# Fitting a Nanobody to an ArsR Family Regulator

A surface that places a tryptophan among glutamates and small aliphatic side chains poses two chemical problems at once. Its nonpolar groups invite burial, while its carboxylates give up water reluctantly unless they receive hydrogen bonds in return. The target here, an ArsR family transcriptional regulator from Bacillales, presents such a surface to a nanobody across helical segments and a short connecting loop.

Target sequence: MSTTELMLKTTLEGRVLRTLQAYFRSPNDVLVRESLWANGLSEEQVDVTMNLLQQNLTVSEIMEQLREKGFFA

Starting nanobody: EVQLVESGGGLVQPGGSLRLSCAASGFTFSFDGMSWVRQAPGKGLEWVATITPAGYFTDYVDSVQGRFTISRDNAKKSLYLQMNSLRAEDTAVYYCARVNTSPYNGNSIILKRGQGTLVTVSS

This is the structural model for those sequences.
Amino acid sequence: MSTTELMLKTTLEGRVLRTLQAYFRSPNDVLVRESLWANGLSEEQVDVTMNLLQQNLTVSEIMEQLREKGFFA
Amino acid sequence: EVQLVESGGGLVQPGGSLRLSCAASGFTFSFDGMSWVRQAPGKGLEWVATITPAGYFTDYVDSVQGRFTISRDNAKKSLYLQMNSLRAEDTAVYYCARVNTSPYNGNSIILKRGQGTLVTVSS
Repeated sequence: MSTTELMLKTTLEGRVLRTLQAYFRSPNDVLVRESLWANGLSEEQVDVTMNLLQQNLTVSEIMEQLREKGFFA
Repeated sequence: EVQLVESGGGLVQPGGSLRLSCAASGFTFSFDGMSWVRQAPGKGLEWVATITPAGYFTDYVDSVQGRFTISRDNAKKSLYLQMNSLRAEDTAVYYCARVNTSPYNGNSIILKRGQGTLVTVSS
């Protein structure tokens, strides 16, 4: 299955969630930035998400803030 | 001033190869995802390939998967497209494009493109 087909089968929110969960298991800032962009976030949205990852927040708290900012509308 | 300048196009026989280059200036190249898009005669723009800002991930339209390779050299502010096993259907003007998101986001916008380089694949 191509990357295109996988992304078409999942929502942006689901792809971002899985990316953040992977980061918490094995932190790598460059990899997570690259993956967020590849999964559909703009550069500005990636910067916002990276800032949240530097705070003492759970994955759920980060996802809620991204929803409030309209990232998944 | 943002500039993207494509080069490397030409006339080639089916089965041949070409390497396209794109020189970027006027912005911080390494911060942006980049794409190649193409326009065949009488058709609209078609996304061909995308590469992430640091180059960790690439993706391709199905018709070129396995034949084309997108790459970038951030130190040289350059984007490349290696095209192998060319077919008549690859005939198009190819554009280097600065994009705001991956093309699979419904909001992907071409922020800037060059003037293009013509690739003609003909017997």

Numbering is sequential along each chain and follows no antibody convention. All structures and binding effects below come from computation rather than measurement.

In the starting design, the nanobody's CDR2 loop hydrogen-bonds to target E34 through T52 and the backbones of A54, G55 and Y56. Binder T52, P53, V99 and S102 surround target W37, and binder Y56 and F57 lie along the same target helix. Each trial is compared with the baseline, the best design up to that point.

## Trial 1: T52Y and S102I

The predicted effect of T to Y at position 52 and S to I at position 102 is strongly unfavorable. Both original residues rest against target W37 and A38, and the threonine also bonds to target E34. The variant has no reliable placement on the target. Crowding is plausible, although neither replacement can be singled out.

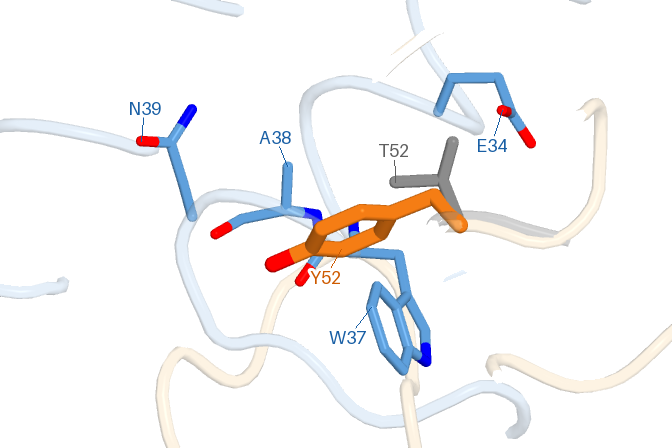
T52Y overlaid on the baseline pose near target E34, W37, A38 and N39, with the old side chain gray, the new one orange and target residues blue. Throughout, dashed lines are the polar contacts of just the one model drawn; the description keeps to bonds found in a majority of the models.

## Trial 2: A54K and F57Y

Given A to K at position 54 and F to Y at position 57, the nanobody is predicted to bind much like the baseline, which stands. Binder K54 keeps the packing and backbone hydrogen bond to target E34, a bond that needs no particular side chain. Binder Y57 loses target L31 but still covers E34, S35 and A38.

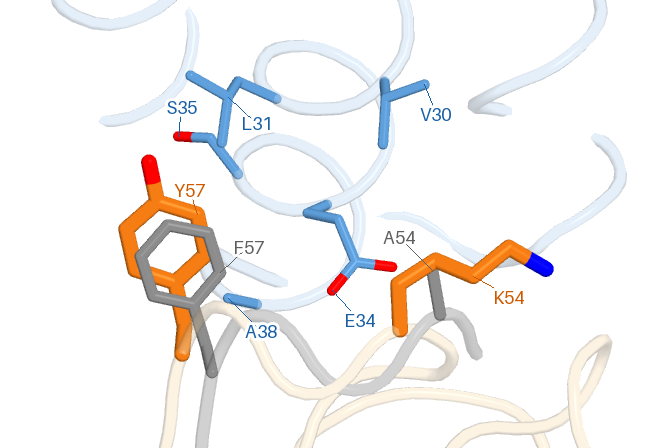
F57Y and A54K beside target V30, L31, E34, S35 and A38.

## Trial 3: A54S and G55K

With A to S at position 54 and G to K at position 55, the binder is expected to bind far less tightly. Both backbones originally bond to target E34, and no dependable complex emerges afterward. Glycine permits backbone angles that other residues resist, so its loss may distort the turn, but the pair does not isolate this.

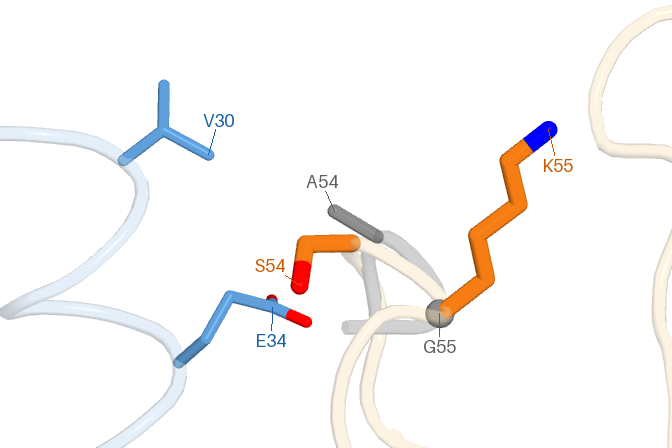
A54S and G55K overlaid on the baseline pose near target V30 and E34.

## Trial 4: G33S and S102Y

For G to S at position 33 and S to Y at position 102, the computed effect is strongly unfavorable. Binder G33 only grazes target W37, while S102 fits against target W37 and A38. The variant's position is uncertain, and either larger side chain may lack room beside the indole.

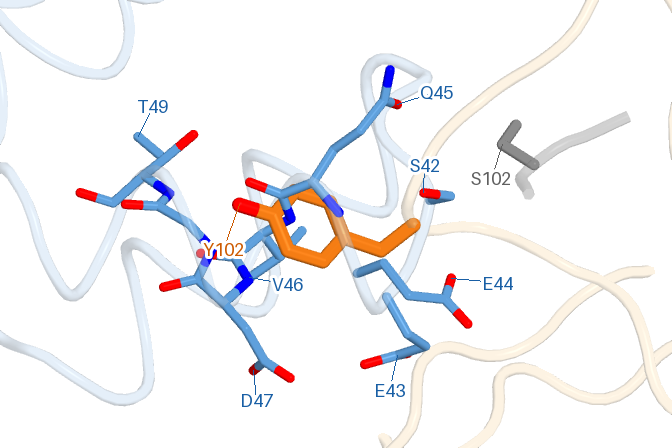
S102Y overlaid on the baseline pose, with target residues S42 through T49.

## Trial 5: Y56E

After Y to E at position 56, the nanobody is predicted to hold the target far more loosely. The tyrosine lies against target V30, L31 and E34, and its backbone bonds to E34. No convincing arrangement remains with glutamate, which probably both uncovers the nonpolar patch and brings a repelling charge near the target's carboxylate.

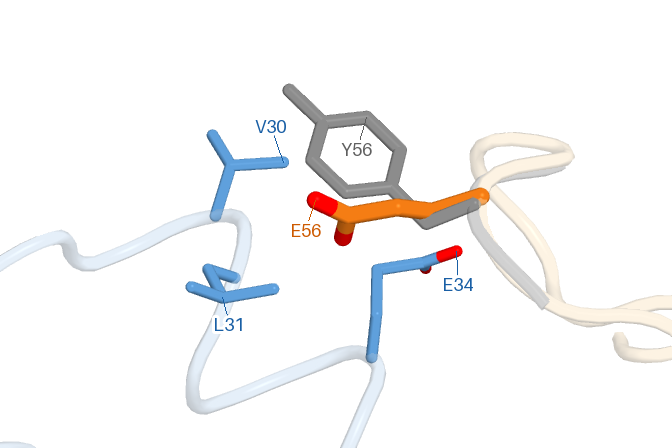
Y56E overlaid on the baseline pose near target V30, L31 and E34.

## Trial 6: G33S and P53A

With G to S at position 33 and P to A at position 53, binding is expected to be much weaker. The proline ring meets target W37, which the glycine just brushes, and the variant cannot be placed reliably. Added bulk at position 33, a looser CDR2 turn, or both could be responsible.

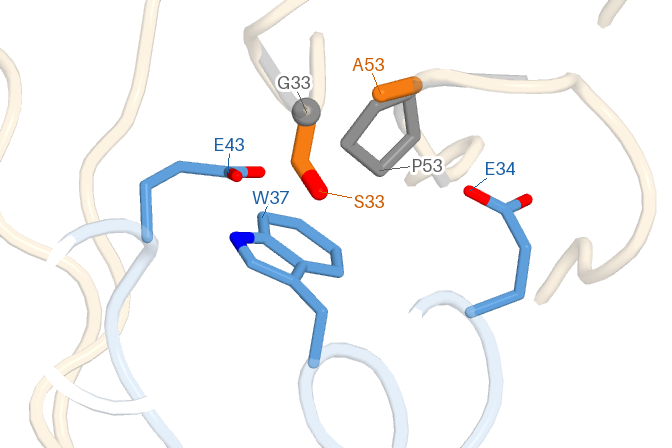
P53A and G33S overlaid on the baseline pose near target E34, W37 and E43.

## Trial 7: D59E

The modelled effect of D to E at position 59 is about neutral, and the baseline stays. Binder D59 hydrogen-bonds to target T4, whereas the longer glutamate finds no lasting partner. That bond therefore appears to contribute little.

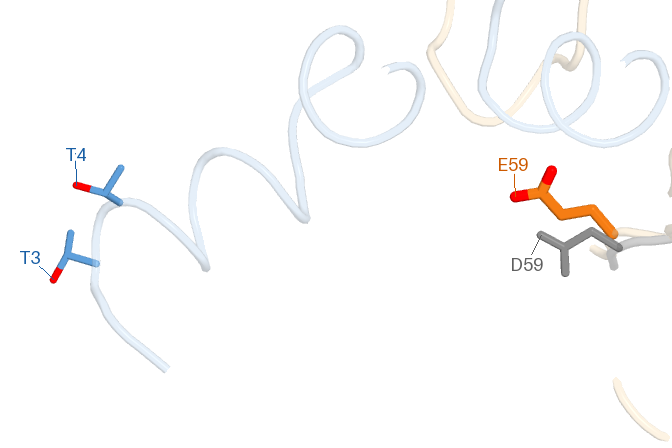
D59E beside target T3 and T4.

## Trial 8: P53K

Given P to K at position 53, the nanobody is predicted to bind far more loosely. Proline's contact with target W37 gives way to an ill-defined complex. As the only replacement, this suggests that a long, charged chain is a poor substitute for a compact ring that also constrains the turn.

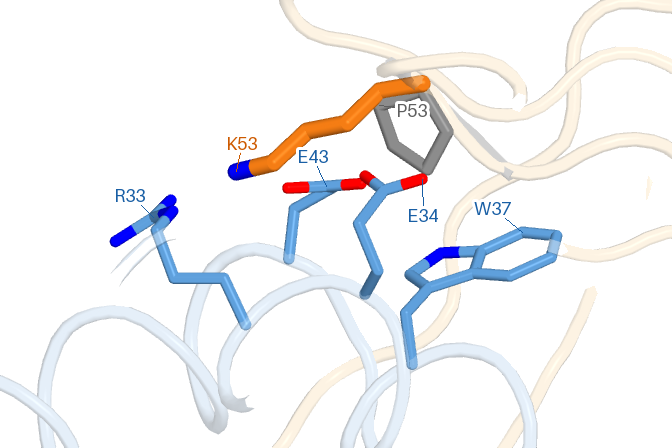
P53K overlaid on the baseline pose near target R33, E34, W37 and E43.

## Trial 9: V99A

With V to A at position 99, the binder is expected to bind less tightly. Valine touches target W37, and the alanine variant has no trustworthy bound geometry. The missing bulk may matter as support for CDR3 as well as for direct contact.

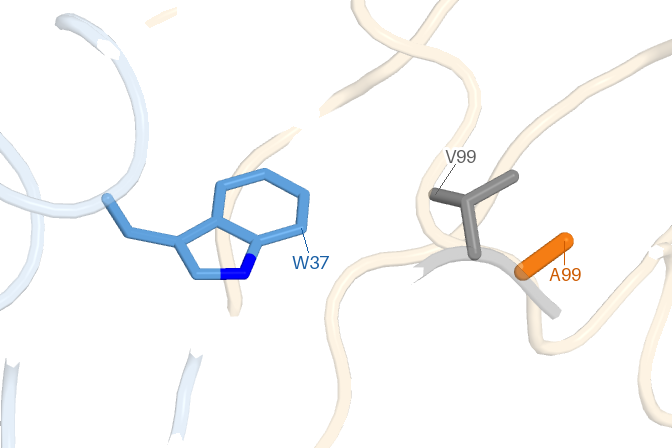
V99A beside target W37.

## Trial 10: G33V and G55R

The predicted effect of G to V at position 33 and G to R at position 55 is strongly unfavorable. The first glycine sits at the edge of target W37, and the second offers its backbone to target E34. No clear binding mode survives, perhaps because one or both positions cannot accommodate a side chain.

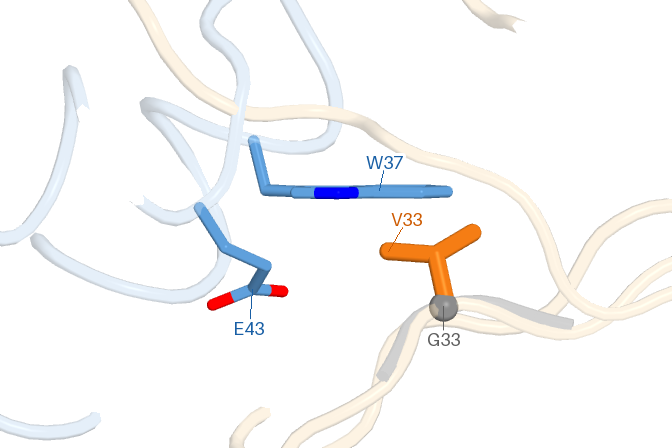
G33V overlaid on the baseline pose near target W37 and E43.

## Trial 11: G55D and Y104G

After G to D at position 55 and Y to G at position 104, the computed hold on the target is looser. The original residues supply a backbone bond to target E34 and packing against target M7, respectively, while the new contacts are unresolved. Charge repulsion, a strained turn and lost aromatic surface are all possible causes.

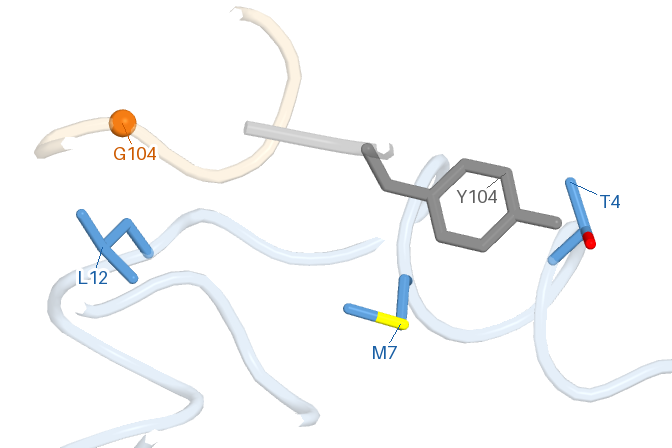
Y104G overlaid on the baseline pose near target T4, M7 and L12.

## Trial 12: T101F

With T to F at position 101, binding is expected to weaken. Threonine rests on S42 in the target's loop, and the variant settles into no reliable orientation. A broad, rigid ring may fit poorly against this loop.

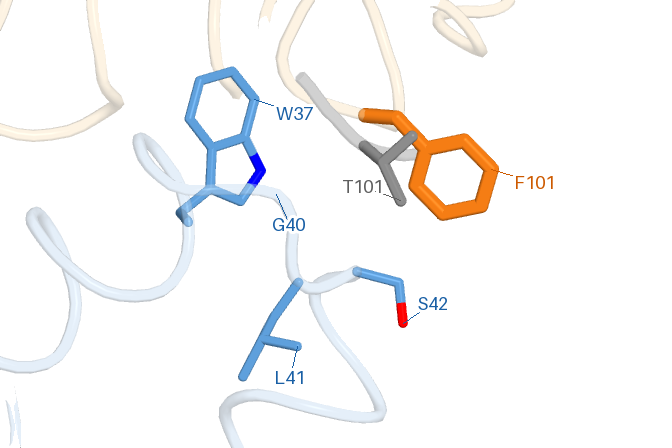
T101F beside target W37, G40, L41 and S42.

## Trial 13: G55K and N100Q

For G to K at position 55 and N to Q at position 100, the modelled effect is strongly unfavorable. Binder G55 bonds to target E34, whereas N100 only skims target W37, S42 and E43. The new complex is poorly defined. Suspicion falls on the glycine, since every variant lacking it fares worse, though each carries a second replacement.

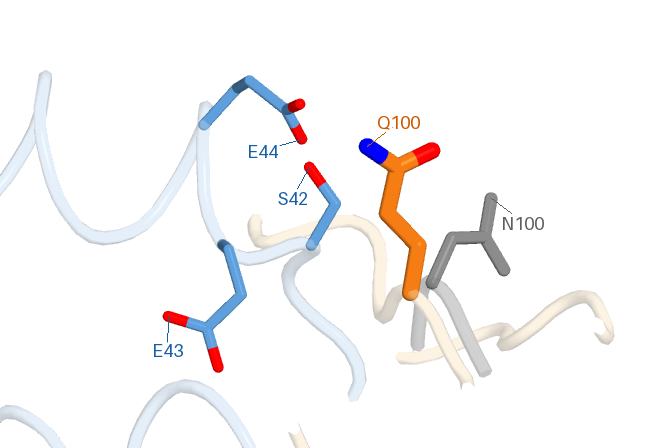
N100Q overlaid on the baseline pose near target S42, E43 and E44.

## Trial 14: D32P

Given D to P at position 32, the nanobody is predicted to bind more tightly, and this variant becomes the baseline. Both residues make only glancing contact with target E43. Elsewhere, binder N100 gains a backbone hydrogen bond to target W37, and binder Y104 meets target T3. Removing a negative charge near E43 plausibly helps, as might a stiffer CDR1.

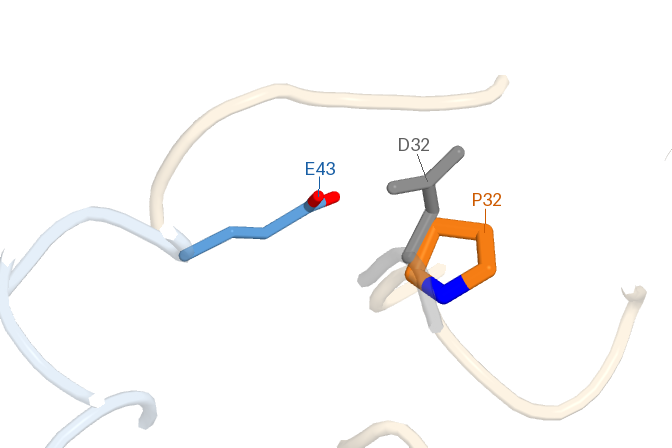
D32P beside target E43.

## Trial 15: D59H and V99F

With D to H at position 59 and V to F at position 99, the binder is expected to bind far more tightly, and both replacements join P32 in the baseline. Position 59 trades its hydrogen bond and packing with target T3 for a faint touch on target A38. Binder F99 has no persistent target contact, whereas valine met W37.

Binder N105 gains a bond to the backbone of target A38, but P53 and N100 lose their packing and bond, respectively, with target W37, and binder Y104 leaves target T3. These contacts do not explain so large a gain, and neither replacement can take sole credit.

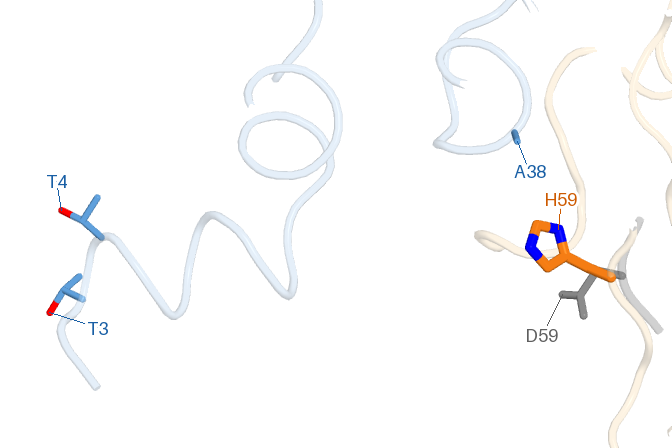
D59H beside target T3, T4 and A38.

## Trial 16: T101R

The computed effect of T to R at position 101 is about neutral, so threonine stays. Threonine now lies against target G40 and S42. Arginine keeps the S42 contact and hydrogen-bonds to target Q45 and the G40 backbone, while binder N105 loses its packing on G40. The new bonds may merely repay the cost of ordering and desolvating a flexible side chain.

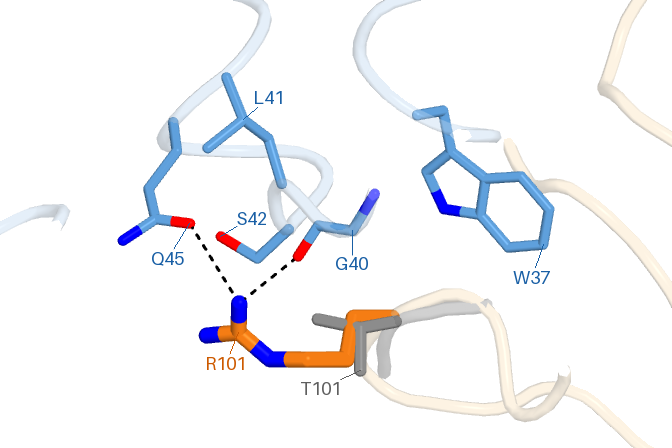
T101R beside target W37, G40, L41, S42 and Q45.

## Trial 17: P32Y and S102N

After P to Y at position 32 and S to N at position 102, the nanobody is predicted to bind more tightly, and both are carried forward. Binder Y32 lies against target E43, which proline scarcely reached. Binder N102 stays on target W37 and exchanges packing on A38 for a hydrogen bond to its backbone.

Binder G33 also gains a backbone bond to target E43, and P53 regains target W37. The binder loses a salt bridge from R98 to target E43, along with packing by T52 on target E34 and N105 on target G40. The gains apparently outweigh these losses, although each replacement's share is unknown.

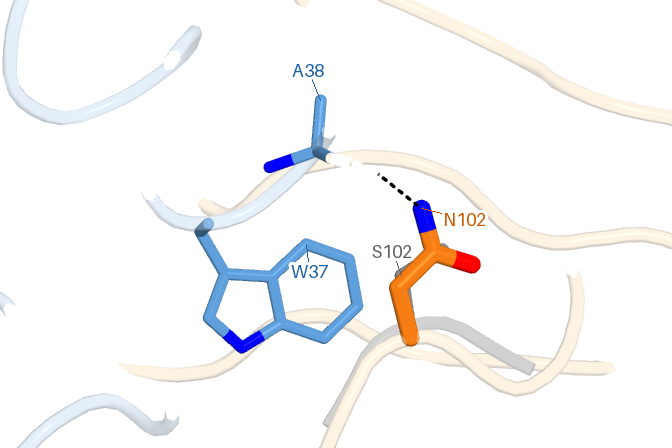
S102N beside target W37 and A38.

## Trial 18: T101V

With T to V at position 101, the binder is expected to bind about as tightly, and the baseline is retained. Valine has nearly the same shape and meets the same target residues, G40 and S42, suggesting that threonine's hydroxyl is dispensable.

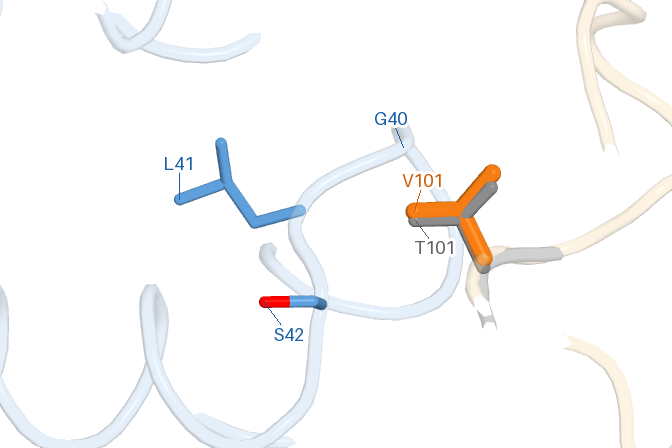
T101V beside target G40, L41 and S42.

## Trial 19: Y56F and F57Y

The predicted effect of Y to F at position 56 and F to Y at position 57 is strongly unfavorable, and neither is kept. Binder F56 loses target V30 but retains its other contacts. Binder Y57 loses target L31, S35 and A38, keeping only E34. Reduced coverage of the helix probably explains the decline. Because Y57 is tolerated in trial 2, the cause may lie in F56, the combination or the changed baseline.

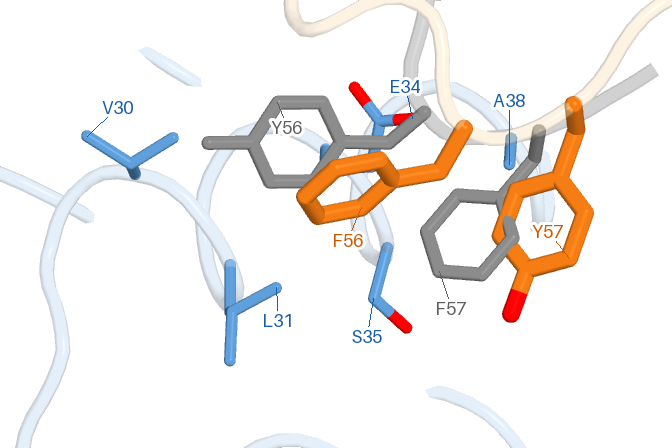
Y56F and F57Y beside target V30, L31, E34, S35 and A38.

## The resulting design

The best design is that of trial 17, predicted to bind far more tightly than the start. It differs by D to Y at position 32, D to H at position 59, V to F at position 99 and S to N at position 102.

Final sequence: EVQLVESGGGLVQPGGSLRLSCAASGFTFSFYGMSWVRQAPGKGLEWVATITPAGYFTHYVDSVQGRFTISRDNAKKSLYLQMNSLRAEDTAVYYCARFNTNPYNGNSIILKRGQGTLVTVSS

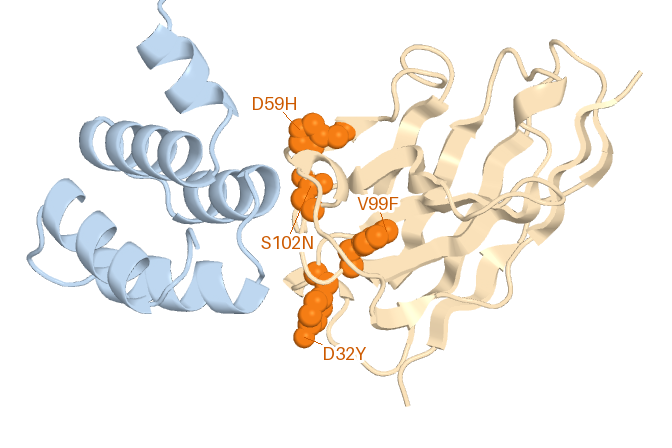
The whole final complex, with the target pale blue, the binder pale orange and side chains that differ from the start as orange spheres.

## What this target wants from a binder

The predictions favor a compact CDR2 turn that surrounds target E34 with hydrogen bonds, keeping binder T52, P53 and G55, followed by Y56 and F57 to cover the helix. Target W37 is enclosed by modestly sized binder residues: T50, T52, P53 and N102. The amide-bearing binder residues N102 and N105 bond to the backbone of target A38.

Near target E43, the models prefer an uncharged binder residue at position 32, tyrosine in the best design, beside G33. They also favor binder H59 and F99 as a pair, despite little direct contact. Binder position 101 accepts threonine, valine or arginine.

The predictions argue against glutamate at binder position 56, lysine at 53, alanine at 99 and phenylalanine at 101. On the weaker evidence of paired replacements, they also discourage replacing G33 or G55, adding bulky hydrophobic or aromatic groups at 52 or 102, and interchanging the aromatic residues at 56 and 57.